# A nanobody against a Streptomyces DUF3499 domain-containing protein

Target sequence: MMPPMCAVCPDTPHADKPLSRFTLVYFRATRTYDDDWVGHPENAVWFCDDHAHLAEGLTDLTAPEALARIPAR

Starting nanobody, numbered sequentially along the chain: QVQLVESGGGLVQAGGSLKVSCAASGRTSRIVLEAWFRQAPGKEREFVSGIFRFGFTDYADSVKGRFTISRDNTKNTVSLQMDSLKPEDTAVYYCAAQKGRIVRIDNEDRYDYWGQGTQVTVSS

Predicted structure:
């Protein structure tokens, strides 16, 4: 499983910024996930505290659609 | 609508072990994160450990290496194995669950469902 990483910047959990400083956002899924699914689903995207607000209001979009609207360059 | 019921609390000597469990019933398919919080007398409730539906886990620093969270999807049960218990672990332990799309592991306001709690008492 890939470590959490903010979709907007290269921030990832560490001693001074633990996982509690990150938000997981579920965008609209592009496939059905069974209850026994293993691994990170395609519609779940991590954001750090500084950028989590950018995903608000976009969760009805797919992850690629939402990320295209977020200025990450 | 989800009901969470904790069990397994009790009295144990310092250095001992205890397992608490949280059984979920109702419409559980939308739950994305389950967690344990605890509240000691005179203190604010604090995050202990959480487990995401896809299996990723996290722990408060104070319990890392001593506590293990696990889920049995066939029984809709989340358990917390507590080893090397200390008197400061004495608290009411609460099970909680989030269903939303904006998920913060230690943010109490994001948890939609809460159990009634189970007492864990660690004697010195």
């Amino acid at each position: 499983m890939m470590p959490p990483m903010c979709a907007v910047c290269p921030d990832t959990p560490h001693a001074d910024k633990p996982l509690s400083r990150f938000t997981l956002v579920y965008f609209r899924a592009t496939r059905t996930y069974d209850d026994d699914w293993v691994g990170h689903p395609e519609n779940a995207v991590w954001f750090c505290d500084d950028h989590a607000h950018l995903a608000e209001g976009l969760t009805d979009l797919t992850a690629p659609e939402a990320l295209a609207r977020i200025p990450a360059r | 609508q989800v009901q969470l019921v904790e069990s397994g609390g009790g009295l144990v000597q310092a250095g001992g072990s205890l397992k608490v469990s949280c059984a979920a019933s109702g419409r559980t398919s939308r739950i994305v994160l389950e967690a344990w919080f605890r509240q000691a007398p005179g203190k604010e409730r604090e995050f202990v450990s959480g487990i995401f539906r896809f299996g990723f886990t996290d722990y408060a620093d104070s319990v890392k290496g001593r506590f293990t969270i696990s889920r049995d999807n066939t029984k809709n049960t989340v358990s917390l194995q507590m080893d090397s218990l200390k008197p400061e672990d004495t608290a009411v332990y609460y099970c909680a669950a989030q269903k939303g799309r904006i998920v913060r592991i230690d943010n109490e306001d994001r948890y939609d469902y809460w159990g009634q709690g189970t007492q864990v008492t660690v004697s010195s």

All structures and binding outcomes here were computed, and none was tested by experiment.

## I102L + I105V + D106G

This CDR3 candidate brought no predicted gain or loss, so the starting design remained the reference. Leu102 kept isoleucine's contact with target Val25 and added Thr23. Val105 still reached target Leu19, but both it and Gly106 lost Ser20, a contact that seemed dispensable here.

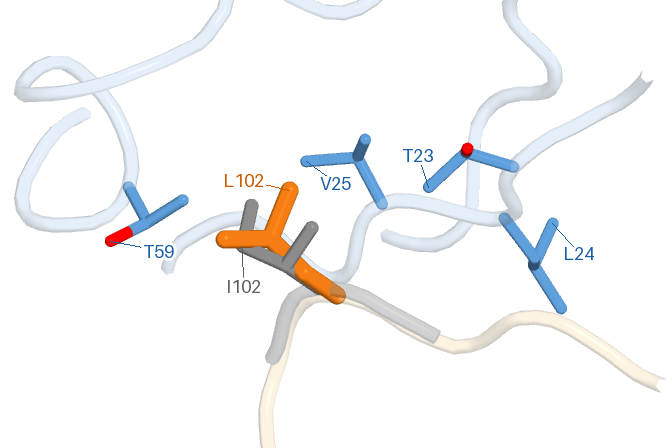
I102L beside target Thr23, Leu24 and Val25, with the old side chain gray, the new one orange and the target blue. These views use one predicted model apiece and draw its polar contacts as dashes; the text goes by what most predictions agree on, which may be fewer bonds.

## R53S + V103I + R104K

Predicted affinity stayed level with the reference. Ser53 in CDR2 gave up arginine's salt bridge to target Asp35. Ile103, like valine, formed a backbone hydrogen bond with target Leu24 and lay against Leu24 and Tyr26. Lys104 lost target Ser20 and Thr23, but its positive charge preserved the salt bridge to Asp49.

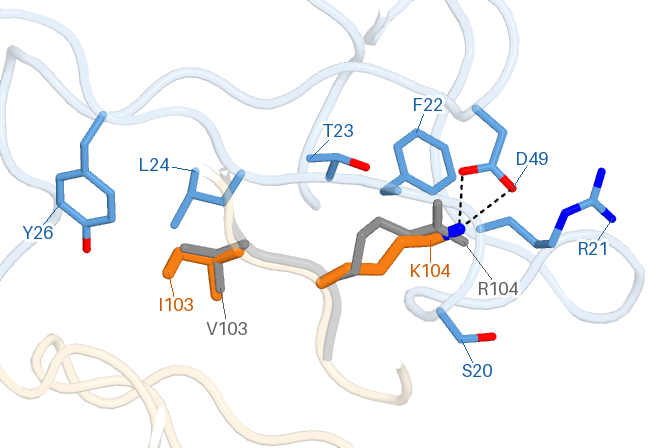
R104K and V103I with target Thr23, Leu24, Tyr26 and Asp49.

## F52M + R101K + R104A

As a result of these mutations, much predicted affinity was lost, and no reliable complex emerged. In the reference, Phe52 rested on target Leu24 and Trp46, Arg101 engaged Tyr26 and Thr59, and Arg104 paired with Asp49. Alanine could not supply that salt bridge, but any of the changes might have contributed.

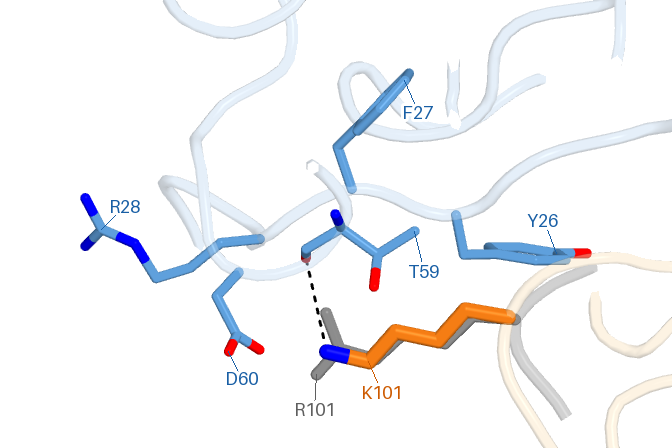
R101K near target Tyr26, Phe27 and Thr59.

## F52Y + R53G + F56G

For this CDR2 candidate, modelled binding deteriorated. Tyr52 kept target Leu24 and Trp46 and added Leu19, while Gly53 lost the Asp35 salt bridge. Phe56 had covered target Met1, Pro4 and Leu19, whereas glycine only grazed Leu19. Uncovering this hydrophobic patch was a plausible cost, as was loosening the loop with two glycines.

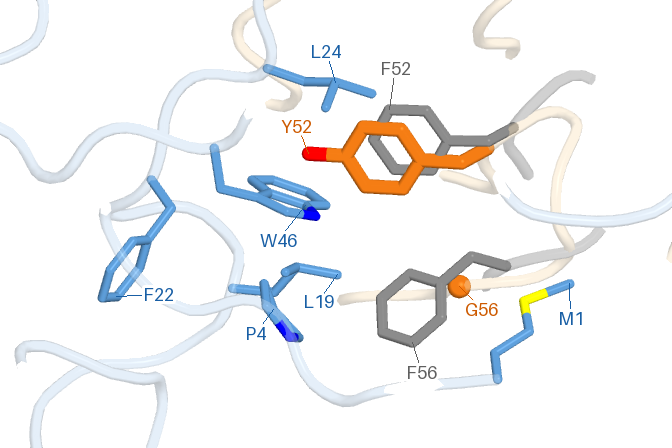
F52Y and F56G among target Met1, Pro4, Leu19, Leu24 and Trp46.

## R101M + I102L

With these mutations, predicted recognition deteriorated sharply, leaving no trustworthy binding geometry. Leu102 had been tolerated earlier, so suspicion fell on Met101. Methionine approaches arginine in length but lacks its hydrogen-bond donors, and Arg101 had bonded to the backbone of target Thr59.

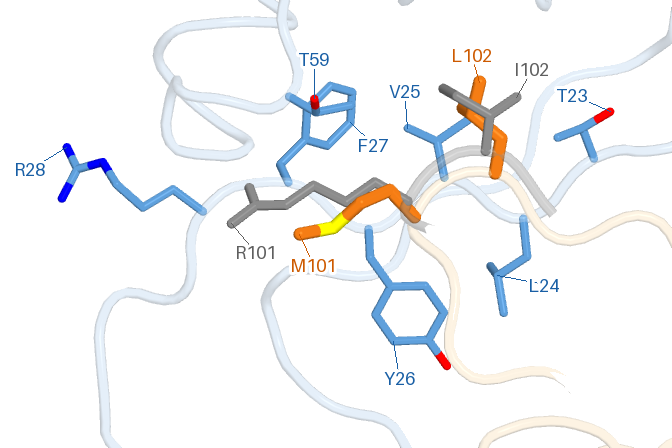
R101M and I102L alongside target Val25, Tyr26 and Thr59.

## V32D + F54Y + D106E

Per the model, this combination greatly lowered affinity. Asp32 in CDR1 still touched target Tyr26, but placed a carboxylate against a ring that valine had met with hydrocarbon. Tyr54 kept target Pro41 and traded the hydrophobic Met1 and Leu24 for Gly39 and His40, while Glu106 stayed at Ser20. The binder's Val103 also lost its packing against target Leu24, suggesting a wider disturbance.

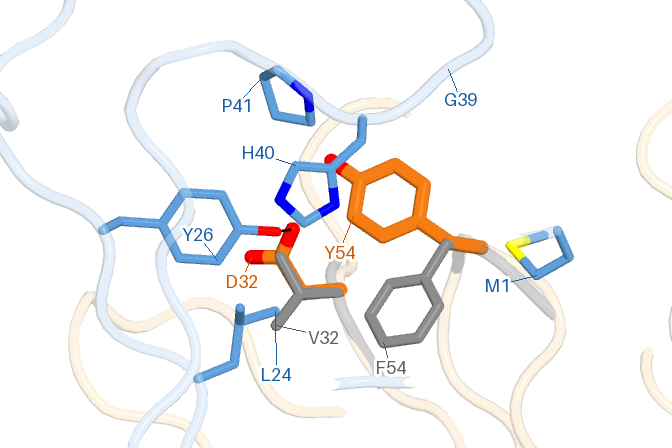
F54Y and V32D near target Leu24, Tyr26, His40 and Pro41, with the old binder laid onto the new pose.

## V32L + F54W

This candidate was dropped: predicted binding was far weaker, and the model could not place it with confidence. Both mutations added bulk, where Val32 had met target Tyr26 and Phe54 had met Met1, Leu24 and Pro41. Together with the Tyr54 result, this hinted that position 54 suited larger aromatics poorly, although position 32 had changed both times.

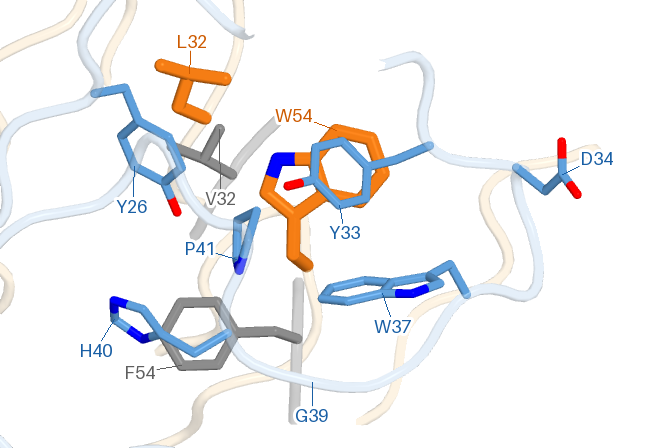
F54W and V32L near target Tyr26, His40 and Pro41.

## V32I + F52Y + R101E

Predicted affinity sank below the reference. Ile32 retained target Tyr26, and Tyr52 again added Leu19. Glu101 preserved the backbone pairing with target Tyr26, but lost the packing against it and the bond to Thr59's backbone. A carboxylate cannot donate a hydrogen bond to a carbonyl, which may explain part of the decline.

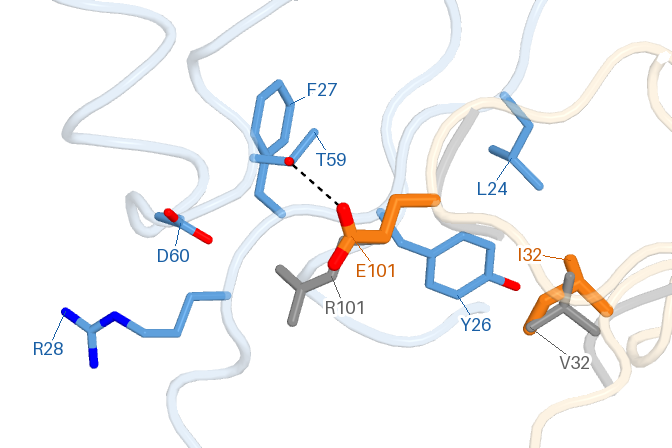
R101E and V32I around target Tyr26 and Thr59.

## F56L + V103I + D106N

As a result of these mutations, predicted affinity was gained, and all three entered the reference. Leu56 kept target Met1 and exchanged Pro4 and Leu19 for Trp46. Ile103 offered a slightly larger hydrophobic group to target Leu24 and Tyr26, and Asn106 removed a charge beside Ser20. Closer nonpolar fit may have helped, but no mutation could be credited alone.

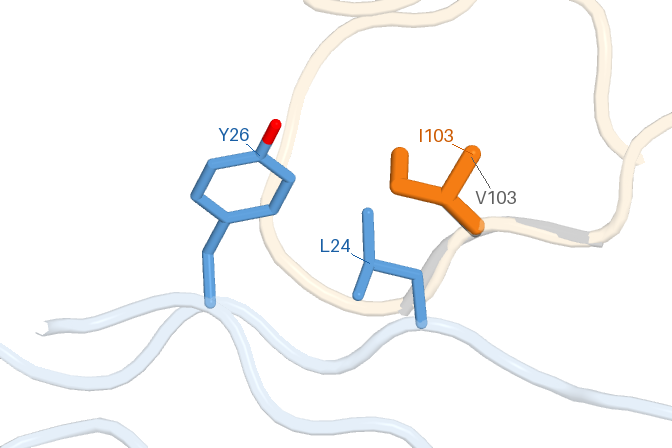
V103I against target Leu24 and Tyr26.

## R101Q + N106D

For this candidate, modelled binding persisted unchanged, and the reference stood. Gln101 lost arginine's bond to the backbone of target Phe27, but kept Tyr26 and Thr59 and added a hydrogen bond to the latter. Asp106 touched target Ser20 as asparagine had. Hydrogen bonding, more than positive charge, appeared to matter at 101.

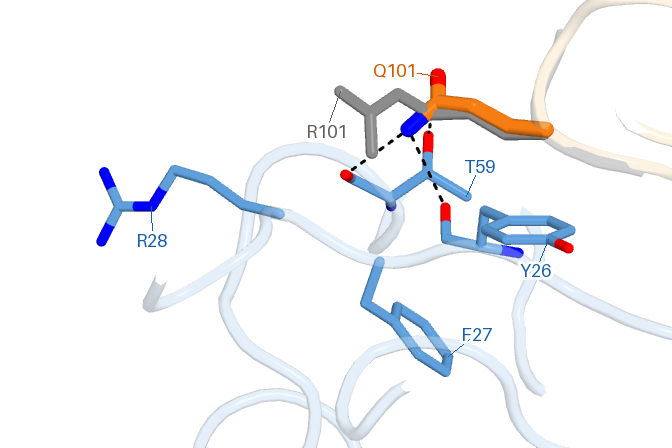
R101Q with target Tyr26, Phe27 and Thr59.

## F54M + G100S + R104K

With these mutations, predicted recognition deteriorated. Met54 kept target Leu24 and His40 and swapped Pro41 for Met1. Lys104 exchanged contact with target Thr23 for a salt bridge to Asp49. Ser100 lost glycine's faint contact with target Tyr26, and the binder's Ile102 left target Val25. Since Lys104 had been tolerated before, Ser100 may have strained CDR3, though the cause was not isolated.

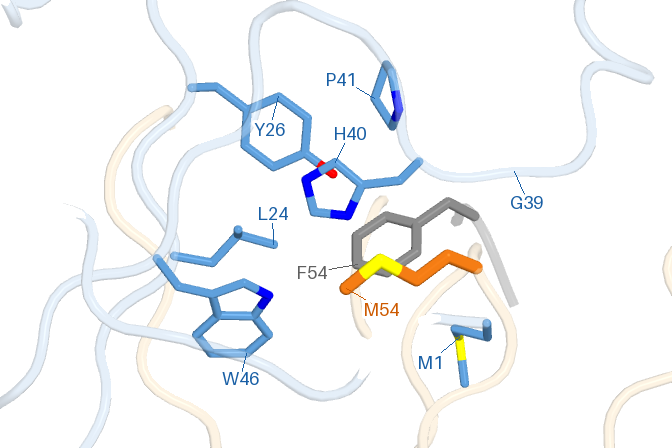
F54M among target Met1, Leu24, His40 and Pro41.

## V32K + F54M

Per the model, this pair boosted affinity, and it became the new reference. Lys32 lay against target Tyr26, where a long chain ending in a cation can complement an aromatic ring. Flexible Met54 retained target Leu24 and His40 but released Pro41. Meanwhile, the binder's Leu56 gained target Pro4, and Arg53 switched from a salt bridge with target Asp35 to a bond with its backbone. Met54 had also appeared in the preceding, weaker candidate, so the gain may have depended on Lys32 or on keeping Gly100 and Arg104.

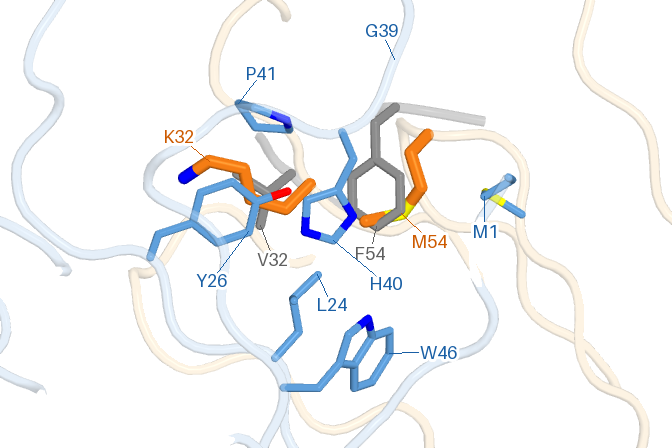
F54M and V32K with target Leu24, Tyr26 and His40.

## L56Y + I105Q

This candidate offered neither gain nor loss in predicted binding and was set aside. Tyr56 kept target Pro4 and Trp46, traded Leu19 for Met1, and bonded to the backbone of Met2. Gln105 only brushed target Leu19 and Ser20, loosening isoleucine's contact with Ser20. The changes may have offset each other or mattered little.

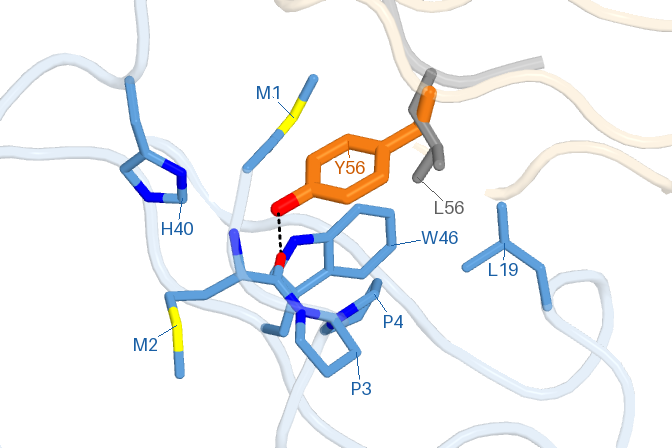
L56Y beside target Met1, Met2, Pro4 and Trp46.

## F52P + D58A + R101I

Predicted affinity fell far below the reference, with no dependable arrangement of the two proteins. Pro52 removed the ring that had met target Leu24 and Trp46 and could have distorted CDR2. Ala58 shortened a side chain that had touched target Leu19. Ile101, like methionine, had no side-chain donor for target Thr59.

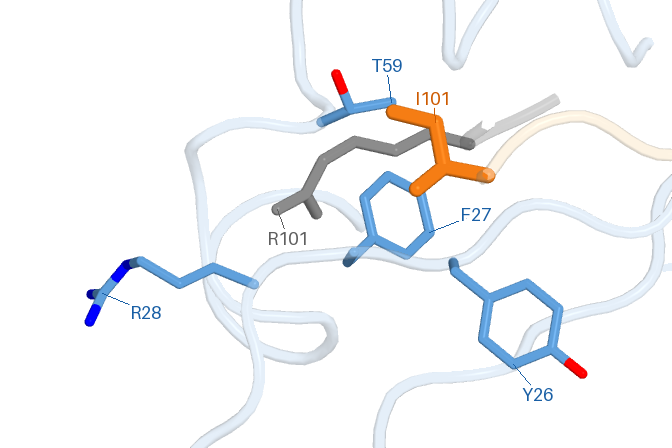
R101I near target Tyr26, Phe27 and Thr59.

## S29L + I103Y + R104N

As a result of these mutations, predicted affinity was lost. Leu29 in CDR1 made no lasting contact, where serine had skimmed target Asp35. Tyr103 kept the backbone bond to target Leu24 and the contact with Tyr26, but no longer packed against Leu24. Asn104 bonded to target Ser20, Phe22 and Thr23, yet forfeited the Asp49 salt bridge. The new hydrogen bonds apparently did not offset these losses.

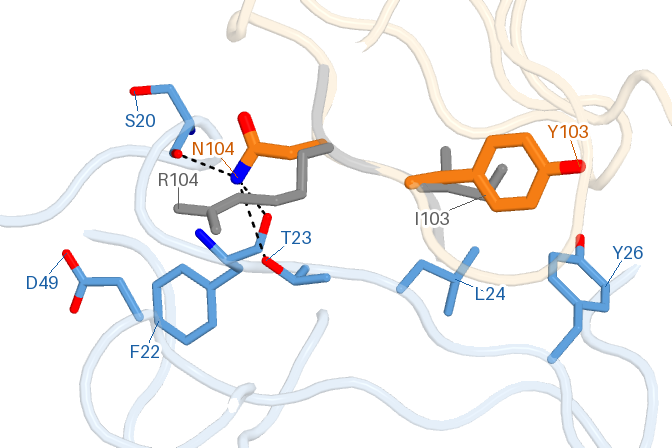
I103Y and R104N along target Thr23, Leu24, Tyr26 and Asp49.

## F52W + D58W + R101N

For this candidate, modelled binding held steady, leaving the reference in place. Trp52 kept target Trp46 and exchanged Leu24 for Leu19, while Trp58 spread beyond Leu19 to Pro18 and Ser20. Asn101 retained its backbone pairing with target Tyr26 and its packing against Tyr26 and Thr59, but lost arginine's other hydrogen bonds. The added aromatic surface may have compensated.

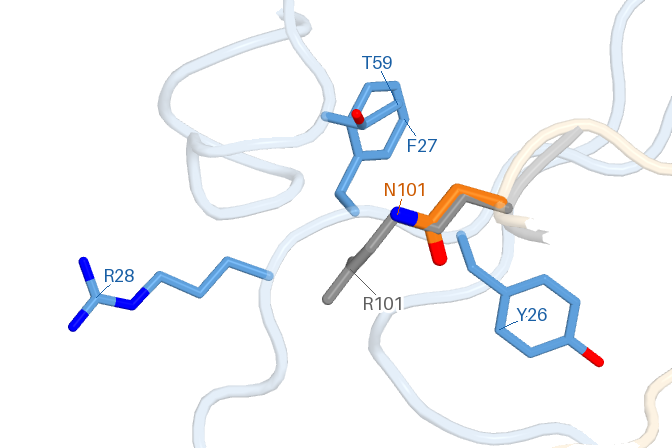
R101N with target Tyr26, Phe27 and Thr59.

## L56F + N106H

With these mutations, predicted recognition continued unaltered, and neither was kept. Phe56 left target Leu19 but extended from Met1 through Pro4 while retaining Trp46. His106 still touched target Ser20, without asparagine's hydrogen bond. The return of phenylalanine at no evident cost suggested that leucine was not essential at 56.

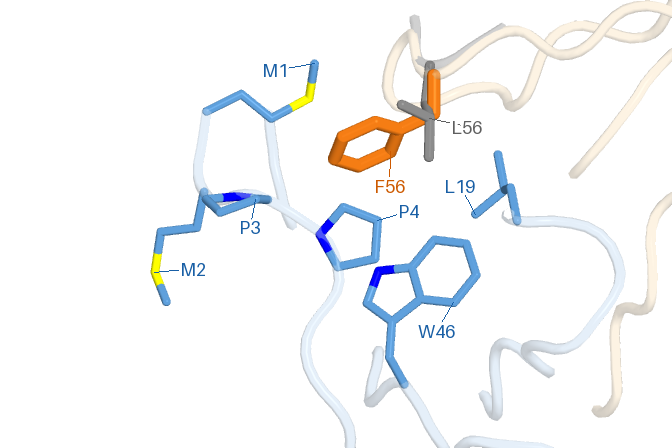
L56F against target Met1, Met2, Pro3, Pro4 and Trp46.

## F52Y + R53S + R104K

Per the model, these mutations did not alter affinity, and the reference stood. Tyr52 added target Leu19 to Leu24 and Trp46, Ser53 lost Asp35, and Lys104 preserved the Asp49 salt bridge. Tyrosine's tolerance here suggested that its companion mutations had driven the earlier declines.

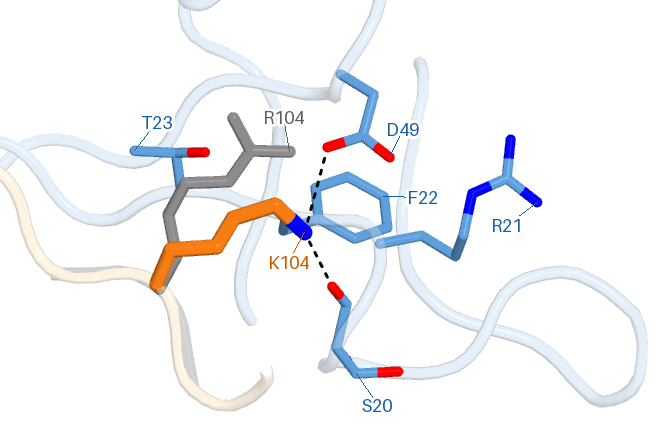
R104K with target Ser20, Thr23 and Asp49.

## What the target wants from a binder

The best design carried V32K + F54M + F56L + V103I + D106N. Its predicted binding was far better than that of the starting nanobody, although the modelled interface was only moderately certain.

Final sequence: QVQLVESGGGLVQAGGSLKVSCAASGRTSRIKLEAWFRQAPGKEREFVSGIFRMGLTDYADSVKGRFTISRDNTKNTVSLQMDSLKPEDTAVYYCAAQKGRIIRINNEDRYDYWGQGTQVTVSS

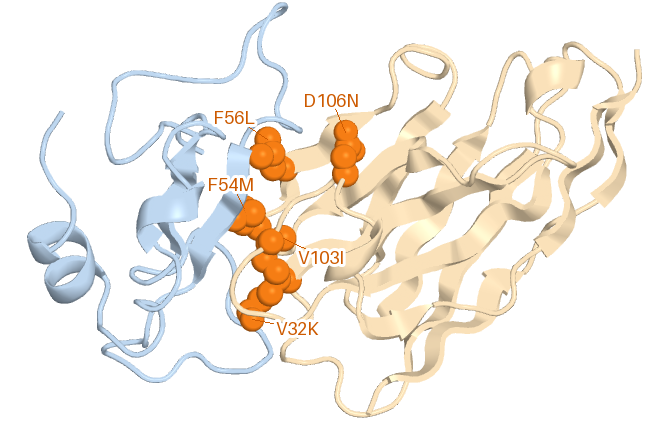
The final complex, with the target pale blue, the binder pale orange and the side chains that differ from the start as orange spheres.

The predictions favored a CDR3 whose backbone paired, at positions 101 and 103, with the target strand bearing Leu24 and Tyr26. Position 101 suited a polar hydrogen-bond donor such as arginine, glutamine or asparagine, although lysine appeared only in a poorly ranked combination. Position 103 suited isoleucine or valine, and 104 a positive charge facing target Asp49.

Around this pairing, they favored an aromatic at binder position 52 against target Trp46, methionine or phenylalanine at 54 near Leu24, and leucine or an aromatic at 56 over Pro4 and Trp46. Lysine at 32, against target Tyr26, was favored together with Met54. Binder positions 53, 105 and 106 were more permissive.

The predictions disfavored candidates with hydrophobic or acidic residues at 101, uncharged residues at 104, tyrosine at 103, larger aromatics at 54, aspartate at 32, glycine at 56 or a nonaromatic residue at 52. Because every mutation was tested alongside others, these preferences remain inferences.